# Antibody Fv mutants against an HxlR family regulator

Target, an HxlR family transcriptional regulator from Sinomicrobium oceani: MPFSTRETSEKTNVKPVSVLFDLLGRSRAVDILWYLSSGTRTFRKLRDHCSPVSPTTLDKRLKELIQGCLIEKIPEGYALTTQGKDILEILKPLEPWATQWASMFEKP

Starting Fv, numbered sequentially along each chain: VH: EVQLVESGGGLVQPGGSLRLSCAASGYTFDDYDINWVRQAPGKGLEWMGWIDSDHGLTIYADSVKGRFTFSLDTSKSTAYLQMNSLRAEDTAVYYCARLPFFGSAGYWGQGTLVTVSS VL: DIQMTQSPSSLSASVGDRVTITCKASQNISRYLAWYQQKPGKAPKALIYSASYLSSGVPYRFSGSGSGTDFTLTISSLQPEDFATYYCQQDWNDVYTFGQGTKVEIK

The two are predicted to dock like this:
């Protein structure tokens, strides 16, 4: 188990959605998930997509996403899990929303 | 059961070399980095660096960069620490470890003592 | 490098006491902090990861809290077997750093 599942005393300190936000809030984490939505990617292709990011930072992000059960390592590279595909479907409406939201920052 | 077992420690003269081994078992070796951590007598833990078993990536702490080299034999699920140009301040217990990070539990070997003395 | 500073360096306490150890990071590390226990002559043992999650087999009297730069390890009711040195360690970036340690002595 990558996270504690004890149900009584441990729940008072950490909500599951907060764990999700911590994971998704890491640099390149969501970017990696989005890139994998179009298929399996090798470490090299992920590195090129996420440039400039150090290979050691990318390695750490990928391992975090695996521990969060959102991606998996397979012989062909990295791929979304079922949970990774599910969270991307939940996130997709944010793209048009964020575009509209971002236009509110622009100053005359 | 995850196990990490260090070996190869001993007495060595200043300027000498020594190679330590870390045999890993009970998990998929390629899924986790191997960290080297040392502890001088009566002192705290000093992280020395890590090696990625999957992509061959390494990071070294400044204190050992240039003198120490990490390597792997993935067919034996074993990590190695090559130590060159040893100094008295390198006297320590040397651990290999899978350090905890986001959602991953940590596991440590028992340590192997390296003594650098005339 | 991210510096980790623990307080206190040592303390003495009685069985049953509540013990609090703090760890301060030189920059924001979110919740990317682990706590270890090390008994004399033994390898360190992971207690807490991600600031507040108990490692498997760790008694519930141990708890971790904090995020950002300030973190706390609490032992709610100190037991004789809790005599040890405790270390924090950041795992925010790809260069790890340990705190200097806190020695807990049982009176």
């Amino acid at each position: 188990m990558p996270f504690s599942t004890r149900e009584t005393s441990e729940k008072t300190n950490v909500k599951p959605v907060s764990v999700l936000f911590d994971l998704l809030g890491r640099s390149r984490a969501v970017d990696i998930l989005w890139y994998l939505s179009s298929g399996t990617r090798t470490f090299r292709k992920l590195r090129d997509h996420c440039s400039p990011v150090s290979p050691t930072t990318l390695d750490k992000r990928l391992k975090e996403l695996i521990q969060g059960c959102l991606i998996e390592k397979i012989p062909e590279g990295y791929a979304l899990t079922t949970q990774g595909k599910d969270i991307l479907e939940i996130l997709k409406p944010l793209e048009p929303w964020a575009t509209q939201w971002a236009s509110m920052f622009e100053k005359p | 059961e995850v196990q990490l077992v260090e070996s190869g420690g001993g007495l060595v003269q200043p300027g000498g070399s020594l190679r330590l081994s870390c045999a890993a078992s009970g998990y998929t070796f390629d899924d986790y980095d191997i960290n080297w951590v040392r502890q001088a007598p009566g002192k705290g833990l000093e992280w020395m660096g890590w090696i990625d078993s999957d992509h061959g990536l390494t990071i070294y702490a400044d204190s050992v960069k240039g003198r120490f080299t990490f390597s792997l034999d993935t067919s034996k699920s074993t990590a190695y620490l090559q130590m060159n140009s040893l100094r008295a301040e390198d006297t320590a217990v040397y651990y290999c470890a899978r350090l905890p990070f986001f959602g991953s539990a940590g596991y440590w070997g028992q340590g192997t003592l390296v003594t650098v003395s005339s | 490098d991210i510096q980790m500073t623990q307080s206190p360096s040592s303390l003495s306490a009685s069985v049953g006491d509540r013990v609090t150890i703090t760890c301060k990071a030189s920059q924001n590390i979110s919740r990317y902090l682990a706590w270890y226990q090390q008994k004399p002559g033994k390898a360190p043992k992971a207690l807490i990861y991600s600031a507040s999650y108990l490692s498997s087999g760790v008694p519930y009297r141990f708890s971790g809290s904090g995020s950002g730069t300030d973190f706390t390890l609490t032992i709610s009711s100190l037991q004789p077997e809790d005599f040890a040195t405790y270390y924090c360690q950041q795992d925010w970036n790809d260069v790890y750093t340990f705190g200097q340690g806190t020695k807990v002595e049982i009176k």

All structures and changes in binding were predicted computationally, and none was confirmed by measurement.

## VH G103L

Following VH G103L in CDR-H3, the complex was predicted to be more stable. The glycine had only grazed target Pro2, Phe3 and Gln67, whereas leucine packed against Pro2 and hydrogen-bonded to Gln67 through the backbone. VH Phe102 and Ser104 also engaged Gln67, and VH Phe101 reached target Lys60. Leucine probably filled spare room and steadied the loop. This mutant became the template, the best design so far, on which further mutations were made.

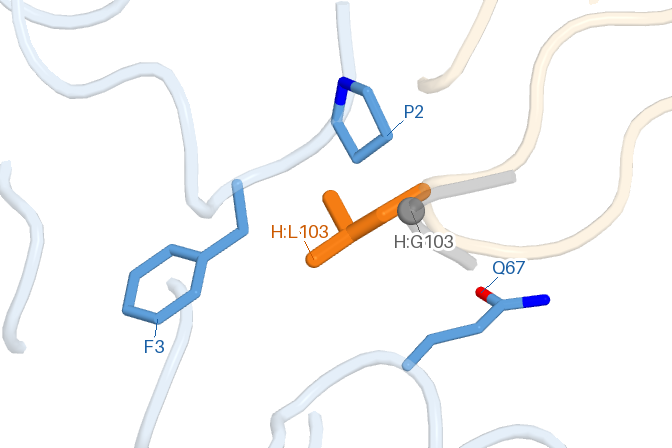
VH G103L beside target Pro2, Phe3 and Gln67, with the old side chain gray, the new one orange and target residues blue. Dashes in these pictures mark polar contacts in a single prediction; the text goes by what most predictions agree on, which may be fewer bonds.

## VH D30Y, VH L103D and VL Y53R

The mutant combining VH D30Y, VH L103D and VL Y53R was predicted to bind far less tightly than the template, and had no reliable pose. VH Asp30 in CDR-H1 had made no stable contact, but VH Leu103 had rested on target Pro2, and VL Tyr53 in CDR-L2 on target Thr8 and Val14. Putting charges at these largely nonpolar contacts may have been costly, though no single mutation could be blamed. The template was kept.

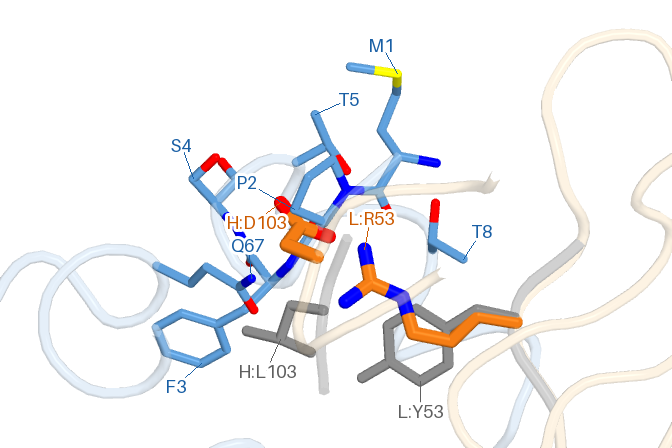
VL Y53R and VH L103D laid onto the template's pose, near target Pro2, Phe3, Thr8 and Gln67.

## VH D52Y, VH L57S and VL W92Q

The change to VH D52Y, VH L57S and VL W92Q made the predicted hold on the target far looser, with no dependable pose. In CDR-H2, Asp52 had formed a salt bridge with target Lys63, and Leu57 had packed against target Phe43, Pro55, Thr56 and Asp59. Trp92 in CDR-L3 had lain against target Arg26. Serine would offer little of leucine's packing and tyrosine might crowd its site, but these explanations remained untested. None was retained.

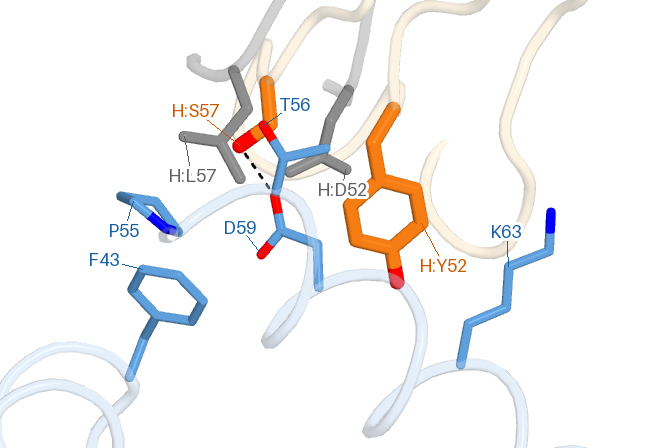
VH L57S and D52Y near target Phe43, Pro55, Thr56, Asp59 and Lys63.

## VL S30N

Predicted binding after VL S30N was essentially unchanged. Both small polar residues at this CDR-L1 position only brushed target Asp22, so asparagine apparently had little to add. Serine stayed.

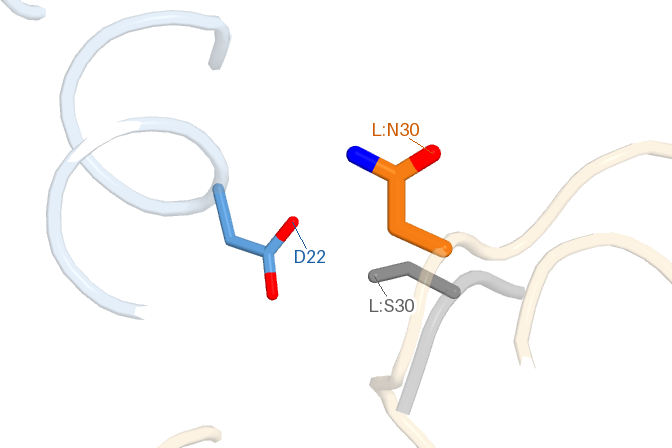
VL S30N beside target Asp22.

## VH S104A

Following VH S104A in CDR-H3, the modelled complex was about equally stable. Serine's hydrogen bond to target Gln67 gave way to a backbone one, and VH Leu103 gained packing on Gln67, which may have offset the missing hydroxyl. The template was unchanged.

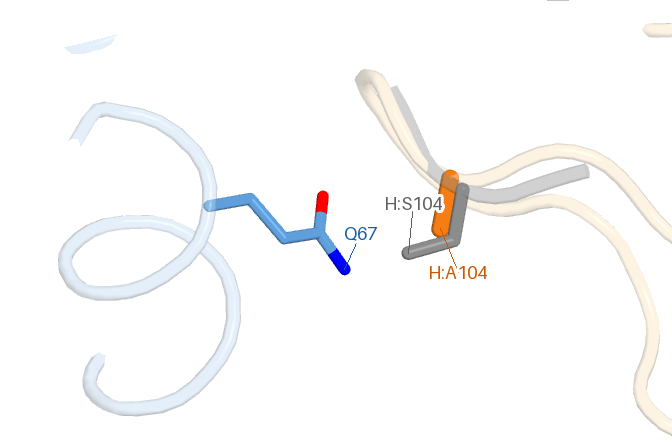
VH S104A beside target Gln67.

## VL Y96F

Taken alone, VL Y96F gave a mutant expected to bind about as tightly as the template. Either ring at this CDR-L3 position made only marginal contact with target Lys60, suggesting that the hydroxyl contributed little in this background. Tyrosine was kept.

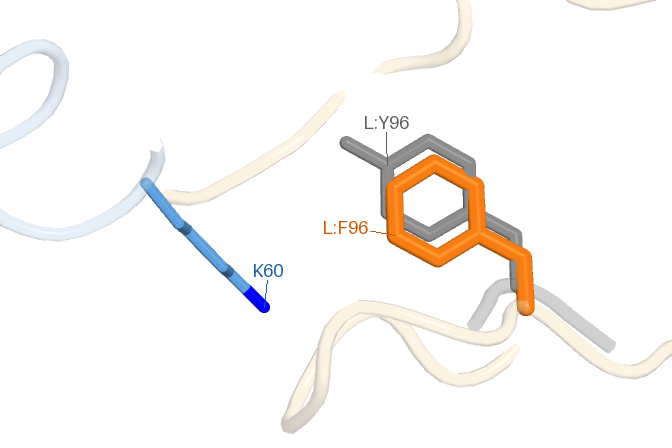
VL Y96F beside target Lys60.

## VL D94S

The change VL D94S left the predicted hold neither tighter nor looser. Aspartate in CDR-L3 had hydrogen-bonded to and packed against target Thr56, while serine merely skimmed Thr56, Thr57 and Lys60. VH His55 also lost its packing on target Tyr78. These contacts seemed dispensable, but the mutation brought no gain and was dropped.

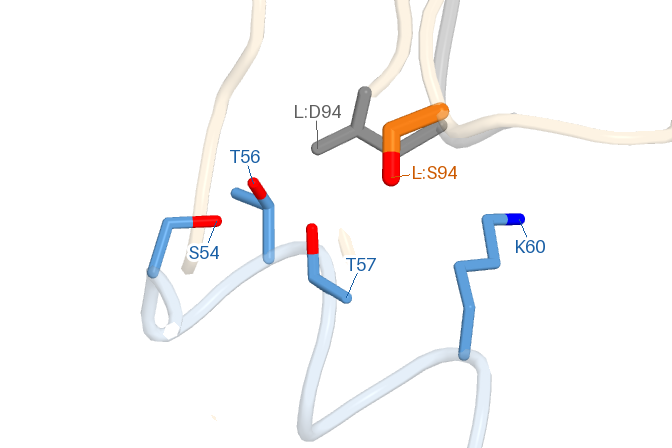
VL D94S near target Ser54, Thr56, Thr57 and Lys60.

## VH D52T, VH H55Y and VL Y53A

Predicted binding improved after VH D52T, VH H55Y and VL Y53A. VH Asp52 had paired with target Lys63 but sat near the like-charged target Asp59; threonine gave up the salt bridge and packed on Asp59. Tyrosine at VH 55 in CDR-H2 preserved histidine's packing on target Phe43 and hydrogen bond to Tyr78, and leaned on Asp59 in place of Tyr78. VL Ala53 contacted target Pro2 instead of Thr8 and Val14. VH Leu103 gained packing on target Gln67, while VH Leu57 left Asp59.

Relief of charge repulsion was a plausible cause, although no mutation was tested alone. All three entered the template.

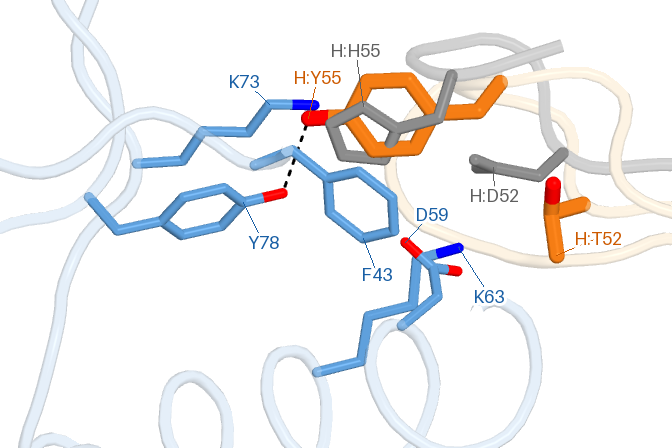
VH H55Y and D52T among target Phe43, Asp59, Lys63, Lys73 and Tyr78.

## VL Y32R

Following VL Y32R in CDR-L1, the computed complex was more stable. Tyrosine had packed on target Arg26; arginine formed a salt bridge with target Glu64 despite lying close to Arg26's positive charge. Target Lys60 gained a salt bridge with VH Asp33 and packing from VH Trp50, but lost its backbone hydrogen bond with VL Asp91. VH Phe101 traded packing on target Gln67 for a backbone hydrogen bond, and VH Phe102 left target Val19. The new charge pairs probably outweighed the repulsion and losses, and this mutant became the template.

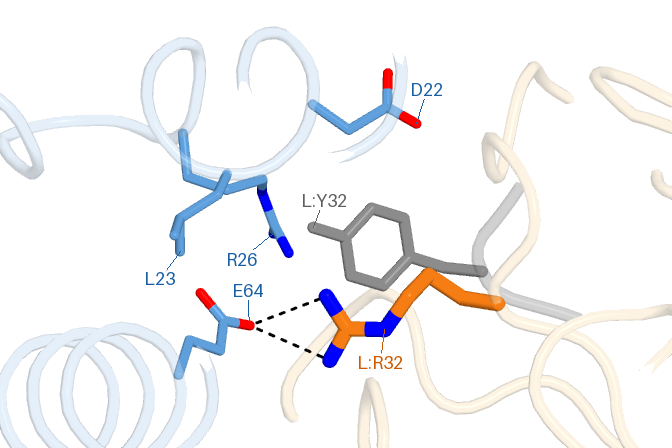
VL Y32R among target Asp22, Leu23, Arg26 and Glu64.

## VH S104A in the VL Arg32 background

On this template, the VH S104A mutant was expected to bind about as tightly as its parent. Alanine gave up the hydrogen bond to target Gln67 and scarcely reached it, and framework VL Tyr60 lost contact with target Glu7. The hydroxyl again appeared optional, and the template stood.

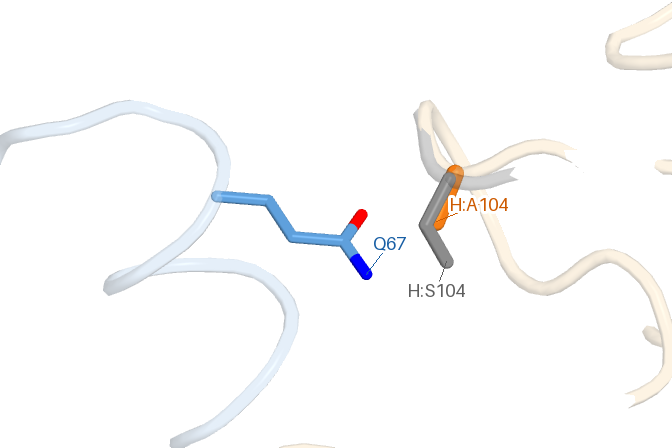
VH S104A next to target Gln67.

## VH A105P, VL A53Y and VL W92N

The change to VH A105P, VL A53Y and VL W92N left the predicted hold much the same. Position 105 in CDR-H3 made no lasting contact either way. VL Ala53 had grazed target Met1 and Pro2, while the restored tyrosine packed on Ser9 and Glu10. VL Asn92 kept the backbone hydrogen bond to target Arg26 and replaced tryptophan's packing with further hydrogen bonding. Contacts from VH Leu103 to target Pro2, VL Tyr60 to Glu7 and VL Asp94 to Thr57 disappeared. Gains and losses may have cancelled, and the mutations were set aside.

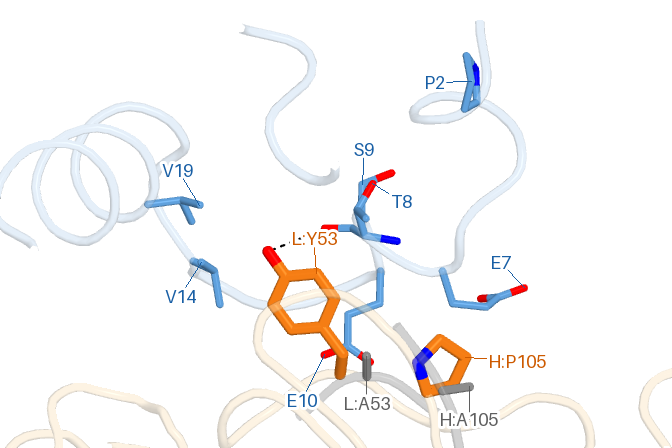
VL A53Y and VH A105P, with target Pro2, Ser9, Glu10, Val14 and Val19.

## VH I59V

Modelled binding after VH I59V in CDR-H2 was about the same. Valine still packed on target Thr56, so isoleucine's extra carbon seemed unnecessary. VL Tyr60 moved from target Glu7 to Lys11. Isoleucine remained.

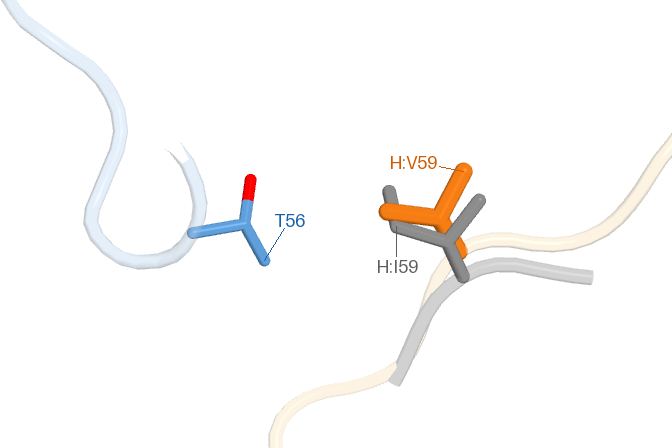
VH I59V beside target Thr56.

## VH D31Y, VH I59K and VH F102Y

Following VH D31Y, I59K and F102Y, the predicted complex was about as stable as before. Position 31 in CDR-H1 lost its faint contact with target Lys63, and VH Lys59 largely withdrew from target Thr56. VH Tyr102 packed on target Leu23, Glu64 and Gln67 just as phenylalanine had, suggesting room for a hydroxyl.

VH Leu57 replaced VH Thr52 against target Asp59, and VL Arg32 and Asp94 gained packing on target Glu64 and Thr56, respectively. VH Asp54 lost its salt bridge to target Lys63, and VL Tyr60 left Glu7. The template was retained.

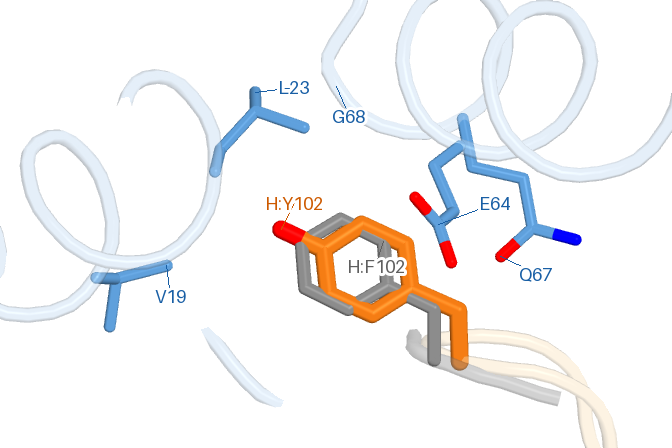
VH F102Y among target Val19, Leu23, Glu64, Gln67 and Gly68.

## VH F101W, VH L103A and VL R31A

The mutant carrying VH F101W, VH L103A and VL R31A was expected to bind far more weakly, and no trustworthy pose emerged. In CDR-H3, Phe101 had packed on target Lys60, Lys63 and Glu64, and Leu103 on target Pro2, Val19 and Gln67. Arg31 in CDR-L1 had contacted target Val14 and formed a salt bridge with Asp22. The alanines removed nonpolar bulk and a charge partner, and tryptophan may have been too large, but their effects could not be separated. None was carried forward.

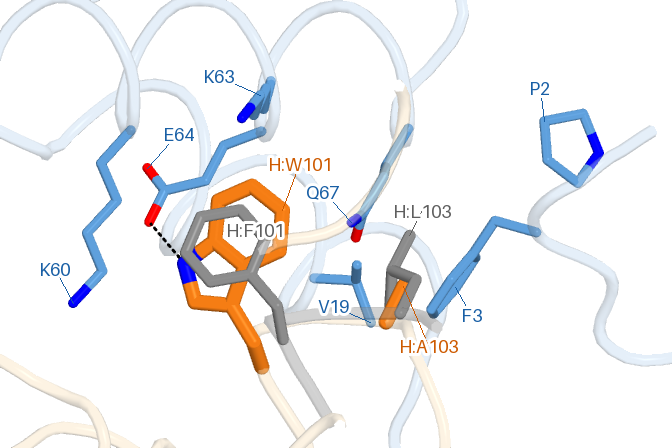
VH F101W and L103A near target Pro2, Val19, Lys60, Lys63, Glu64 and Gln67.

## VH L57N, VH L103Y and VL Y49I

The change to VH L57N, VH L103Y and VL Y49I loosened the predicted hold. Unlike leucine, VH Asn57 only skirted target Pro55 and Thr56. VH Tyr103 stayed on target Val19 but exchanged Pro2 and Gln67 for packing and a hydrogen bond with Asp22. Framework VL Ile49 lost tyrosine's hydrogen bond to the backbone of target Met1.

The pose shifted: VH Phe102 moved from target Gln67 to Asp22, and VH Phe101 swapped its backbone hydrogen bond to Gln67 for packing. Target Lys60 lost its salt bridge with VH Asp33 and lay near the like-charged VL Arg32. This rearrangement probably contributed to the decline, whichever mutation drove it. The template was kept.

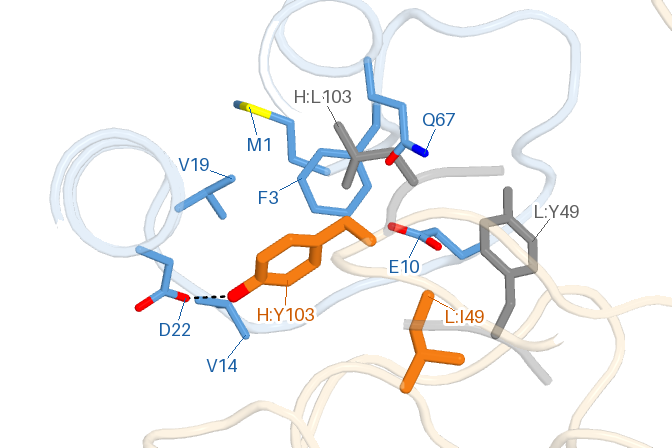
VH L103Y and VL Y49I near target Met1, Val19, Asp22 and Gln67.

## The best design

The best design carried VH D52T, H55Y and G103L with VL Y32R and Y53A. It was predicted to bind far better than the starting Fv, with moderate confidence in the modelled interface.

Final sequence: VH: EVQLVESGGGLVQPGGSLRLSCAASGYTFDDYDINWVRQAPGKGLEWMGWITSDYGLTIYADSVKGRFTFSLDTSKSTAYLQMNSLRAEDTAVYYCARLPFFLSAGYWGQGTLVTVSS VL: DIQMTQSPSSLSASVGDRVTITCKASQNISRRLAWYQQKPGKAPKALIYSASALSSGVPYRFSGSGSGTDFTLTISSLQPEDFATYYCQQDWNDVYTFGQGTKVEIK

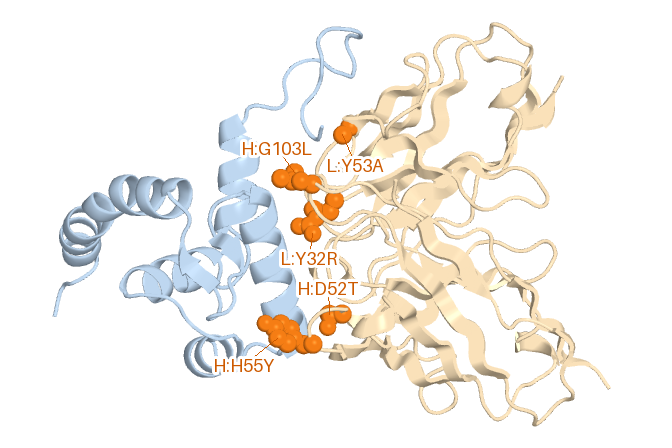
The whole final complex, with the target pale blue, the binder pale orange and side chains differing from the start as orange spheres.

## What the predictions favored

The predictions favored a hydrophobic CDR-H3, with aromatic rings at VH 101 and 102 against target Leu23, Lys60, Lys63 and Glu64, and leucine at VH 103 against Pro2, Val19 and Gln67. They also favored matched charges: VL Arg31 and Arg32 facing target Asp22 and Glu64, and VH Asp33 and Asp54 facing the patch of target Lys60, Lys63 and Kys73's neighbourhood of basic side chains. The clearest single-mutation gains came from VH Leu103 and VL Arg32.

In CDR-H2, the preferred arrangement placed a small neutral residue at VH 52 beside target Asp59, tyrosine at VH 55 against target Phe43 and Tyr78, and Trp50 and Leu57 over target Thr56. Support for the first two came only from a combined mutant.

The substitutions tried at VH 59 and 104 and VL 30, 94 and 96 made little predicted difference. The mutations to avoid were replacements of VH Leu103 by aspartate, alanine or tyrosine, and of VH Leu57 by small polar residues. Every mutant carrying one was predicted to bind more weakly, although each also carried other mutations.